# Reading a nanobody's interface with a ribonuclease P protein

An arginine stands at the start of a helix on our target, offering a positive charge beside a strand and a short loop. The target is the protein component of ribonuclease P from a Bdellovibrionales bacterium, or possibly one domain of it, and the binder is a nanobody. Every structure and outcome here is an in silico prediction, judged by a model's scoring of the interface and never measured.

Target sequence: MSKVVTERFPKTARLLRTSDFSFRPFRRYETASFRIFYTTAGSGRLGLSISKRVLKNASARNRVRRLAREAFRKNRELFAGMDLNVVGRDRLREAWKHLSTKEVASELSDFIAKTR

Starting nanobody: QVQLVESGGGLVQSGDSLRLSCTASGRTSDIVLIGWYRQAPGKRRELVADIQSSGTIFYADSVKGRFTISRDNTKDTVYLQMNSLKPEDTAVYYCNALDGITSGDYWGKGTQVTVSS

This is the structural model for those sequences.
Amino acid sequence: MSKVVTERFPKTARLLRTSDFSFRPFRRYETASFRIFYTTAGSGRLGLSISKRVLKNASARNRVRRLAREAFRKNRELFAGMDLNVVGRDRLREAWKHLSTKEVASELSDFIAKTR
Amino acid sequence: QVQLVESGGGLVQSGDSLRLSCTASGRTSDIVLIGWYRQAPGKRRELVADIQSSGTIFYADSVKGRFTISRDNTKDTVYLQMNSLKPEDTAVYYCNALDGITSGDYWGKGTQVTVSS
Repeated sequence: MSKVVTERFPKTARLLRTSDFSFRPFRRYETASFRIFYTTAGSGRLGLSISKRVLKNASARNRVRRLAREAFRKNRELFAGMDLNVVGRDRLREAWKHLSTKEVASELSDFIAKTR
Repeated sequence: QVQLVESGGGLVQSGDSLRLSCTASGRTSDIVLIGWYRQAPGKRRELVADIQSSGTIFYADSVKGRFTISRDNTKDTVYLQMNSLKPEDTAVYYCNALDGITSGDYWGKGTQVTVSS
């Protein structure tokens, strides 16, 4: 029941569309590299946000986004019925160069195991 | 709520070793990441090493090969073995833990490490 506590929409989170999360509260989960805002009454949509405050270099941000999209795409069945807004955590500042698709997939699997 | 207590800091000479300990207490079952940051005077606090609940380990480039992070799950304790210490390793070392469910970032009070040349 504690997971049903309503959280405010974070101003920095990118919503997928105006109707995406408008009728239900977002839940939140954090992995090593990402803060994940999610709902289980979605249609399999993914939003990705990496702030310039976290990663100044645009190519670094794009690399992390590609890794997350690839992990999501390859594991779409695990995310069935979910909409995710995935926000990069400050840890990425030091860790982004060493992040791999395998590691992102592992973090997303932990998220699924803890939240489904 | 999680509490983190560091120990093991001190004054050592260049080339020496130290082992830091961080013991977690309280509600620790949802900790997904625990590790070490450091902050030298006038510098930003930087990640040194961390370990995920999965066992995945990260080391910053500046410490790779010299420092080893490890975990003793029977004691809720994480260690940082610091070998071949250099004056540039001088900093306050902070334990940090992340709770995946509550999204809580927890910090210890820090332990000073000073490496003389």

Numbering runs sequentially along each chain, without an antibody scheme. That arginine is the target's Arg91, which forms a salt bridge with the nanobody's Asp50. The CDR1 and CDR2 loops meet target Ala32, while CDR3 lies along target Tyr29 and Glu30. Each variant is built from the best design so far, called the parent, and compared with it.

## 1. Phe58Tyr, Gly100Ile and Ser103Trp

What happens when CDR2 takes Phe58Tyr and CDR3 takes Gly100Ile and Ser103Trp? The variant is predicted to impair binding greatly. In the parent, Phe58 rests against the target helix at Glu94, Ala95 and His98, while Gly100 shares a backbone hydrogen bond with target Glu30, which Ser103 also touches.

The nanobody now docks differently. Tyr58 grazes target Arg27, Ile100 meets Thr18, and Trp103 settles among Phe21, Phe26, Phe37, Asn85 and Val87. Even that largely hydrophobic pocket apparently cannot replace the original site.

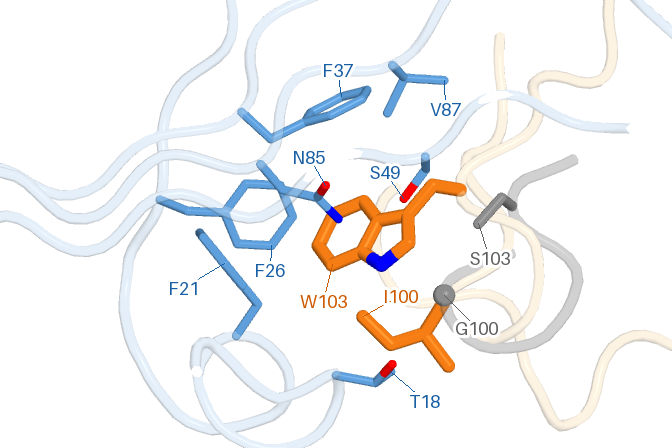
Ser103Trp and Gly100Ile near target Thr18, Phe21, Phe26 and Phe37, with the old binder laid onto the new pose (old side chains gray, new ones orange, target residues blue). The close-ups each come from a single predicted structure, whose polar contacts are dashed; the text counts only contacts that most of the models share.

## 2. Ile31Leu, Gln52Leu and Ile101Val

How do Ile31Leu in CDR1, Gln52Leu in CDR2 and Ile101Val in CDR3 fare? They are predicted to improve binding, and this variant becomes the parent. Position 31 has no lasting contact before or after. Leu52 replaces a polar amide against target Ala32, plausibly a better match for a methyl group, and Val101 keeps the contact with target Tyr29.

Elsewhere, binder Val32 gains target Thr31 and framework Arg44 leans on target Arg93, though framework Glu46 nears the like-charged target Glu94. No single edit can claim the gain.

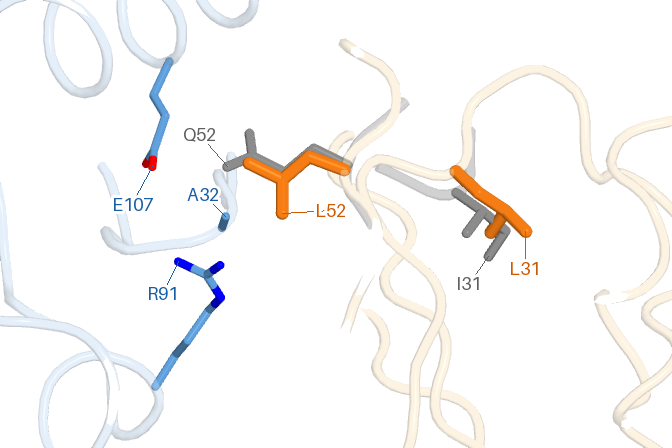
Gln52Leu and Ile31Leu with target Ala32, Arg91 and Glu107.

## 3. Asp30Arg, Asp50Ser and Gly100Leu

What about Asp30Arg, Asp50Ser and Gly100Leu, one in each CDR? The predicted loss is large, and the model cannot place the nanobody reliably. Ser50 has no charge to pair with target Arg91, and Leu100 may crowd the backbone bond to target Glu30. Binder Asp30 only brushed target Lys114, but arginine there could repel it.

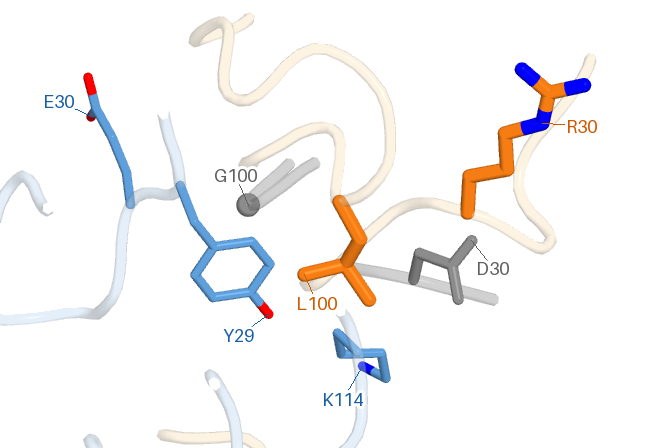
Gly100Leu and Asp30Arg laid onto the parent's pose, near target Tyr29, Glu30 and Lys114.

## 4. Ser54His and Ser103Tyr

Is there room for rings, with Ser54His in CDR2 and Ser103Tyr in CDR3? This variant is far inferior by the score, and its docking is uncertain. Ser54 had skimmed target Ser106, and Ser103 lay against target Glu30. Crowding is conceivable, but such modest contacts do little to explain the loss.

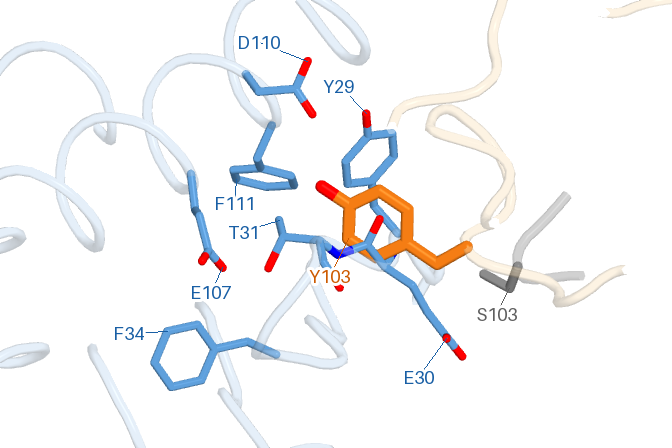
Ser103Tyr laid onto the parent's pose, near target Tyr29, Glu30 and Thr31.

## 5. Leu33Val, Phe58Met and Val101Leu

Can hydrophobic residues stand in for one another, with Leu33Val in CDR1, Phe58Met in CDR2 and Val101Leu in CDR3? The set is expected to reduce affinity sharply, and no dependable pose emerges. The original residues touched target Ala32, the helix and Tyr29, respectively. Valine shortens the reach, methionine gives up a flat ring and leucine adds length, so shape probably matters as well as greasiness.

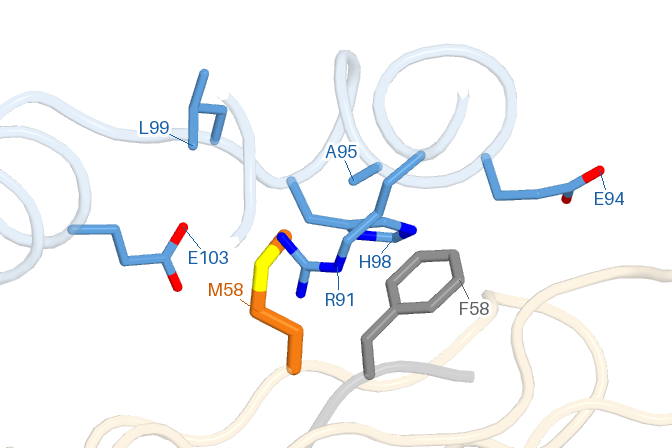
Phe58Met with target Arg91, Glu94, Ala95 and His98.

## 6. Val32Ile, Thr56Leu and Phe58Trp

What does extra bulk do, through Val32Ile in CDR1 and Thr56Leu and Phe58Trp in CDR2? It is predicted to be very harmful, leaving the binding mode unresolved. Val32 sat against target Thr31, and Thr56 just reached target Glu103, a poor partner for leucine. Tryptophan may also fit the helix less well than phenylalanine.

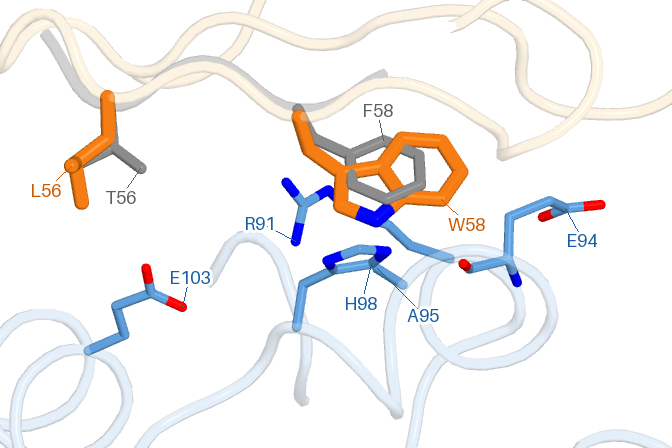
Phe58Trp and Thr56Leu laid onto the parent's pose, beside target Glu94, Ala95, His98 and Glu103.

## 7. Phe58Ser and Gly100Ala

And small replacements, Phe58Ser in CDR2 and Gly100Ala in CDR3? The result is a heavy predicted loss, with no trustworthy placement. Serine cannot cover the helix as the ring did. Alanine adds only a methyl, but that restricts backbone angles that the bond to target Glu30 may require.

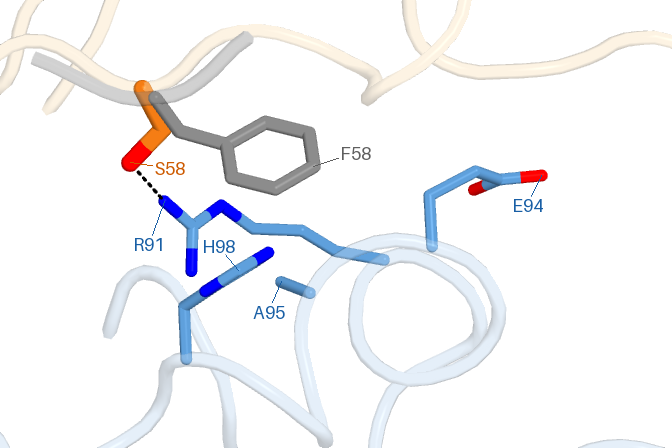
Phe58Ser with target Arg91, Glu94, Ala95 and His98.

## 8. Thr28Ile and Ser53Arg

What follows from Thr28Ile in CDR1 and Ser53Arg in CDR2? The pair is expected to enhance affinity, and both edits pass into the new parent. Neither original residue held a stable contact, and Ile28 still has none.

Arg53, however, makes a hydrogen bond to target Tyr29 and a salt bridge with target Asp110, as its long, charged side chain is well suited to do. These apparently outweigh its closeness to the positive target Lys114 and the loosening of Ser103 from target Glu30. Arginine is the likelier contributor, though it is not tested alone.

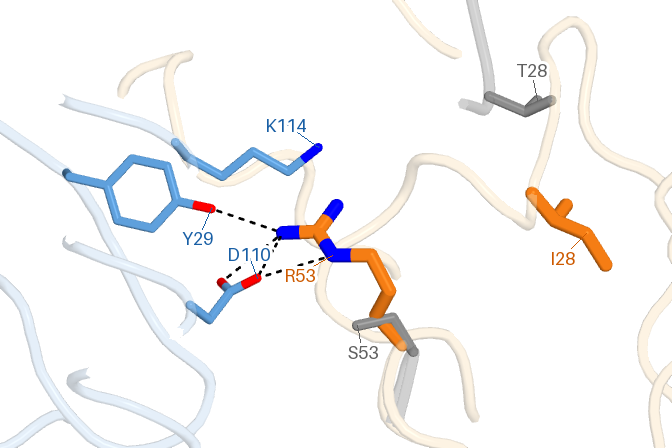
Ser53Arg and Thr28Ile with target Tyr29, Asp110 and Lys114.

## 9. Thr56Glu, Leu98Tyr and Ser103Glu

How does the site receive Thr56Glu in CDR2 with Leu98Tyr and Ser103Glu in CDR3? Predicted binding falls steeply, and the model settles on no clear arrangement. Leu98 had nestled against target Glu30 and Arg89, where tyrosine may fit badly. Position 56 brings an acid toward target Glu103. Binder Ser103 only grazed target Arg28, and the chance of a charge pair there brings no rescue.

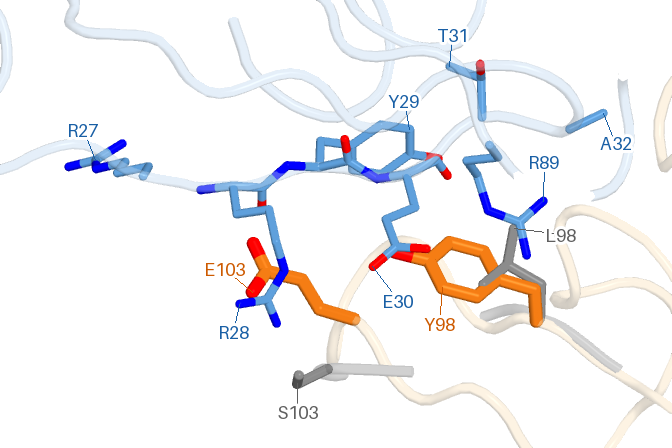
Leu98Tyr and Ser103Glu laid onto the parent's pose, near target Arg28, Glu30 and Arg89.

## 10. Asp50Glu and Leu98Pro

What if Asp50Glu in CDR2 accompanies Leu98Pro in CDR3? The pair is predicted to impair binding severely, with the pose left in doubt. Glutamate keeps the charge, but its extra length could misalign the bridge to target Arg91. Proline removes leucine's reach toward target Glu30 and Arg89 and constrains the backbone. Either could be responsible.

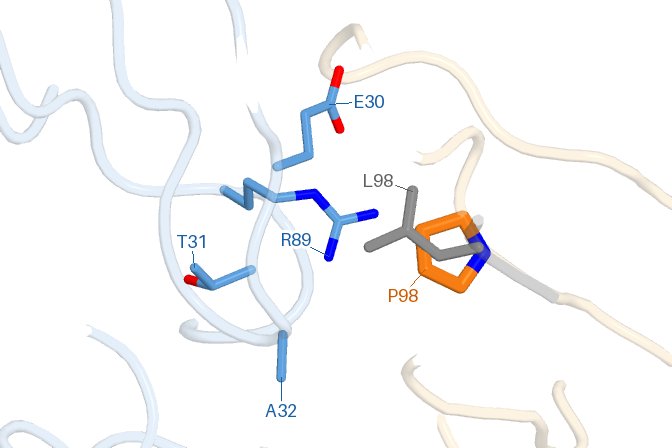
Leu98Pro laid onto the parent's pose, with target Glu30, Thr31, Ala32 and Arg89.

## 11. Val32Pro and Phe58Val

Where do Val32Pro in CDR1 and Phe58Val in CDR2 lead? By the score, to a far inferior variant. Val58 still meets target Ala95 and His98 but misses Glu94, suggesting that it covers too little helix. Pro32 leaves target Thr31 and merely brushes Asp110. Binder Leu98 picks up Thr31, but Arg53 loses its hydrogen bond to target Tyr29.

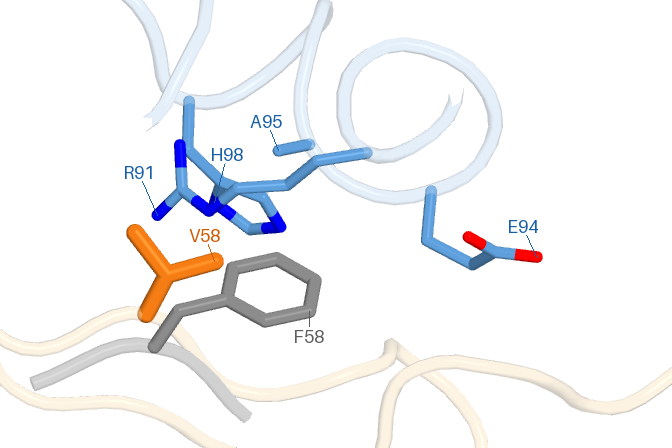
Phe58Val with target Arg91, Glu94, Ala95 and His98.

## 12. Leu52Pro and Tyr59His

What do Leu52Pro and Tyr59His do to CDR2? They are predicted to be harmless but no real help, so the parent stays. Pro52 only skims target Ala32 and Arg91, and His59 gives up tyrosine's faint contact with target His98.

New contacts may compensate. Binder Ser54 rests on target Ser106, while Leu47 and Thr56 form backbone hydrogen bonds to target Glu94 and Glu103, respectively.

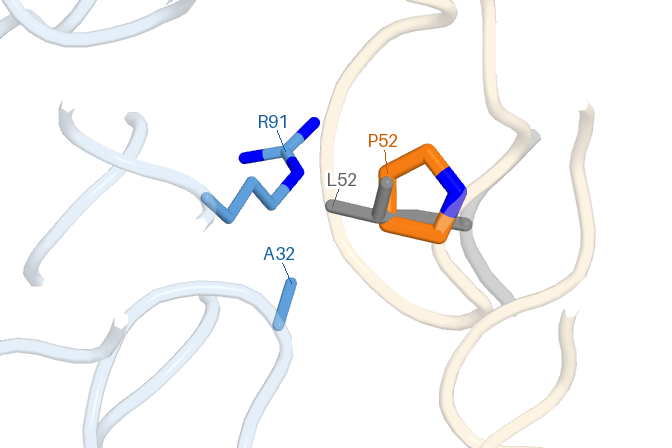
Leu52Pro with target Ala32 and Arg91.

## 13. Gly100Ile and Val101His

What if the edits stay within CDR3, as Gly100Ile and Val101His? They are expected to reduce affinity greatly. The pose shifts, with Ile100 trading the backbone bond to target Glu30 for contact with Lys114, and His101 failing to keep valine's hold on target Tyr29. Binder Arg53 also loses its bond to Tyr29, and Leu98 leaves target Arg89. This stretch of CDR3 seems to position its neighbours.

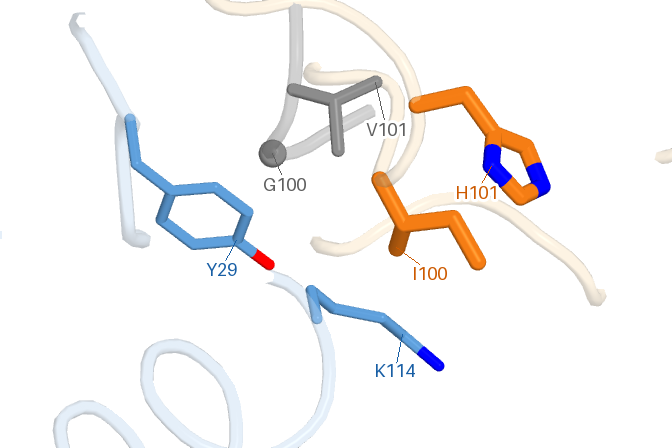
Gly100Ile and Val101His near target Tyr29 and Lys114, with the old binder laid onto the new pose.

## 14. Leu52Ala, Arg53Phe and Ser103Gly

How do Leu52Ala and Arg53Phe in CDR2 combine with Ser103Gly in CDR3? A large loss is predicted. Phe53 can make neither the hydrogen bond to target Tyr29 nor the salt bridge, and it only grazes Asp110. Ala52 scarcely reaches target Ala32, and Gly103 brushes Glu30.

Binder Thr56 gains target Glu103, but Val32 and Arg44 lose their contacts. Since weaker packing at position 52 was tolerated with proline, the missing arginine is the stronger suspect.

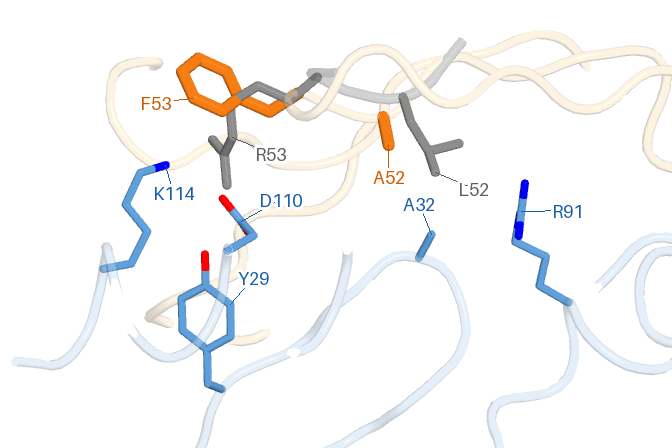
Arg53Phe and Leu52Ala with target Tyr29, Ala32, Asp110 and Lys114.

## 15. Leu33Ile, Gly100Glu and Ser103Lys

What comes of Leu33Ile in CDR1 with the charged Gly100Glu and Ser103Lys in CDR3? The combination is predicted to be very harmful. Ile33 keeps the contact with target Ala32, but neither new charge finds a lasting partner. The backbone bond to target Glu30 disappears, which fits the idea that it depends on glycine.

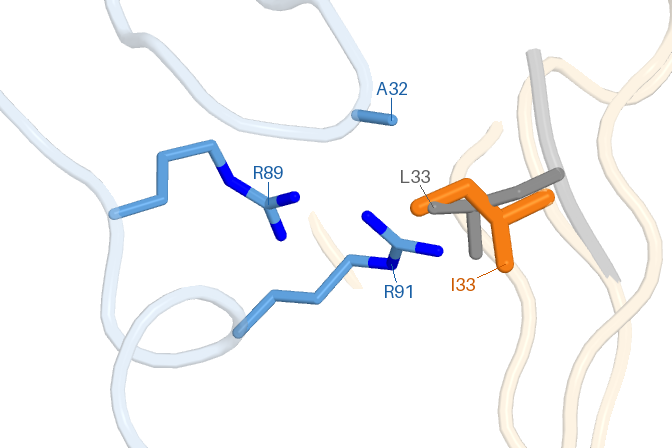
Leu33Ile with target Ala32, Arg89 and Arg91.

## 16. Arg53Gln, Leu98Lys and Ser103Thr

Do the polar replacements Arg53Gln in CDR2 and Leu98Lys and Ser103Thr in CDR3 suit this surface? The variant is far inferior by the score, and it docks in another way. Uncharged Gln53 leaves target Tyr29 and Asp110 for hydrogen bonds to Ser49 and Asn85. Lys98 holds nothing consistently, and Thr103 grazes target Arg35. Changing a salt bridge and a packing contact together probably unseats the nanobody.

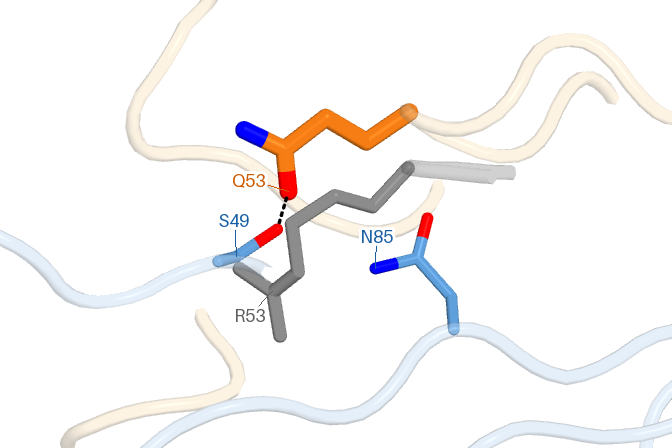
Arg53Gln near target Ser49 and Asn85, with the old binder laid onto the new pose.

## 17. Leu33Ile and Leu98Lys

What happens with only Leu33Ile in CDR1 and Leu98Lys in CDR3? Expected affinity drops sharply. Ile33 retains target Ala32 and adds Arg91, and binder Glu46 is no longer close to target Glu94. Lys98, however, loses leucine's contact with target Glu30 and sets a positive charge against target Arg89. Repulsion is a plausible cause, although isoleucine cannot be cleared.

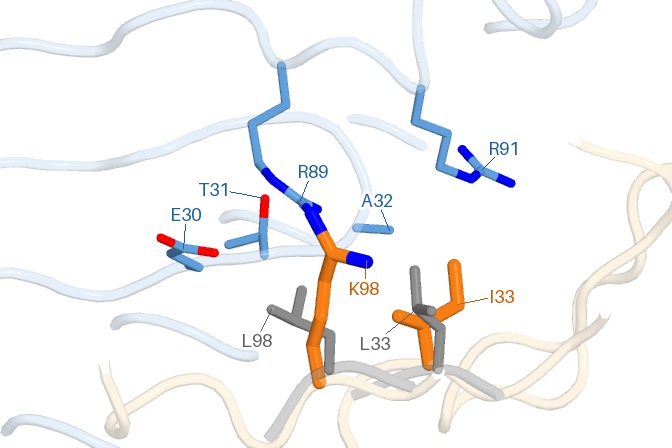
Leu98Lys and Leu33Ile with target Glu30, Ala32, Arg89 and Arg91.

## What this target wants

The best design is variant 8, carrying Thr28Ile, Ile31Leu, Gln52Leu, Ser53Arg and Ile101Val. It is far superior to the start by the score, and its interface is modelled with confidence.

Final nanobody: QVQLVESGGGLVQSGDSLRLSCTASGRISDLVLIGWYRQAPGKRRELVADILRSGTIFYADSVKGRFTISRDNTKDTVYLQMNSLKPEDTAVYYCNALDGVTSGDYWGKGTQVTVSS

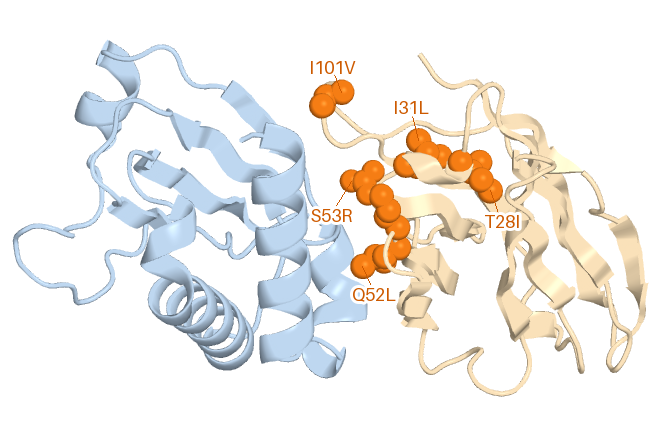
The final complex, with the target pale blue, the binder pale orange and side chains that differ from the start as orange spheres.

The predictions favor charges matched to the target's own: binder Asp50 for Arg91, Asp105 for Arg89, and Arg53 for Asp110 and the neighbouring Tyr29. They favor Phe58 across target Glu94, Ala95 and His98, with framework Leu47 and Asp61 supporting that helix contact. Around target Thr31 and Ala32 they favor the aliphatic Val32, Leu33 and Leu52, though position 52 shows some tolerance. In CDR3, they favor Leu98 against target Glu30 and Arg89, Gly100 for the backbone bond to Glu30, and a compact hydrophobic residue at 101 against Tyr29.

They argue against any side chain at binder position 100, a positive charge at 98, and replacing Asp50, Arg53 or Phe58. Every variant that replaces Ser103 also fares badly, although its light contacts do not say why. Because the edits always come in groups, each of these preferences remains an inference.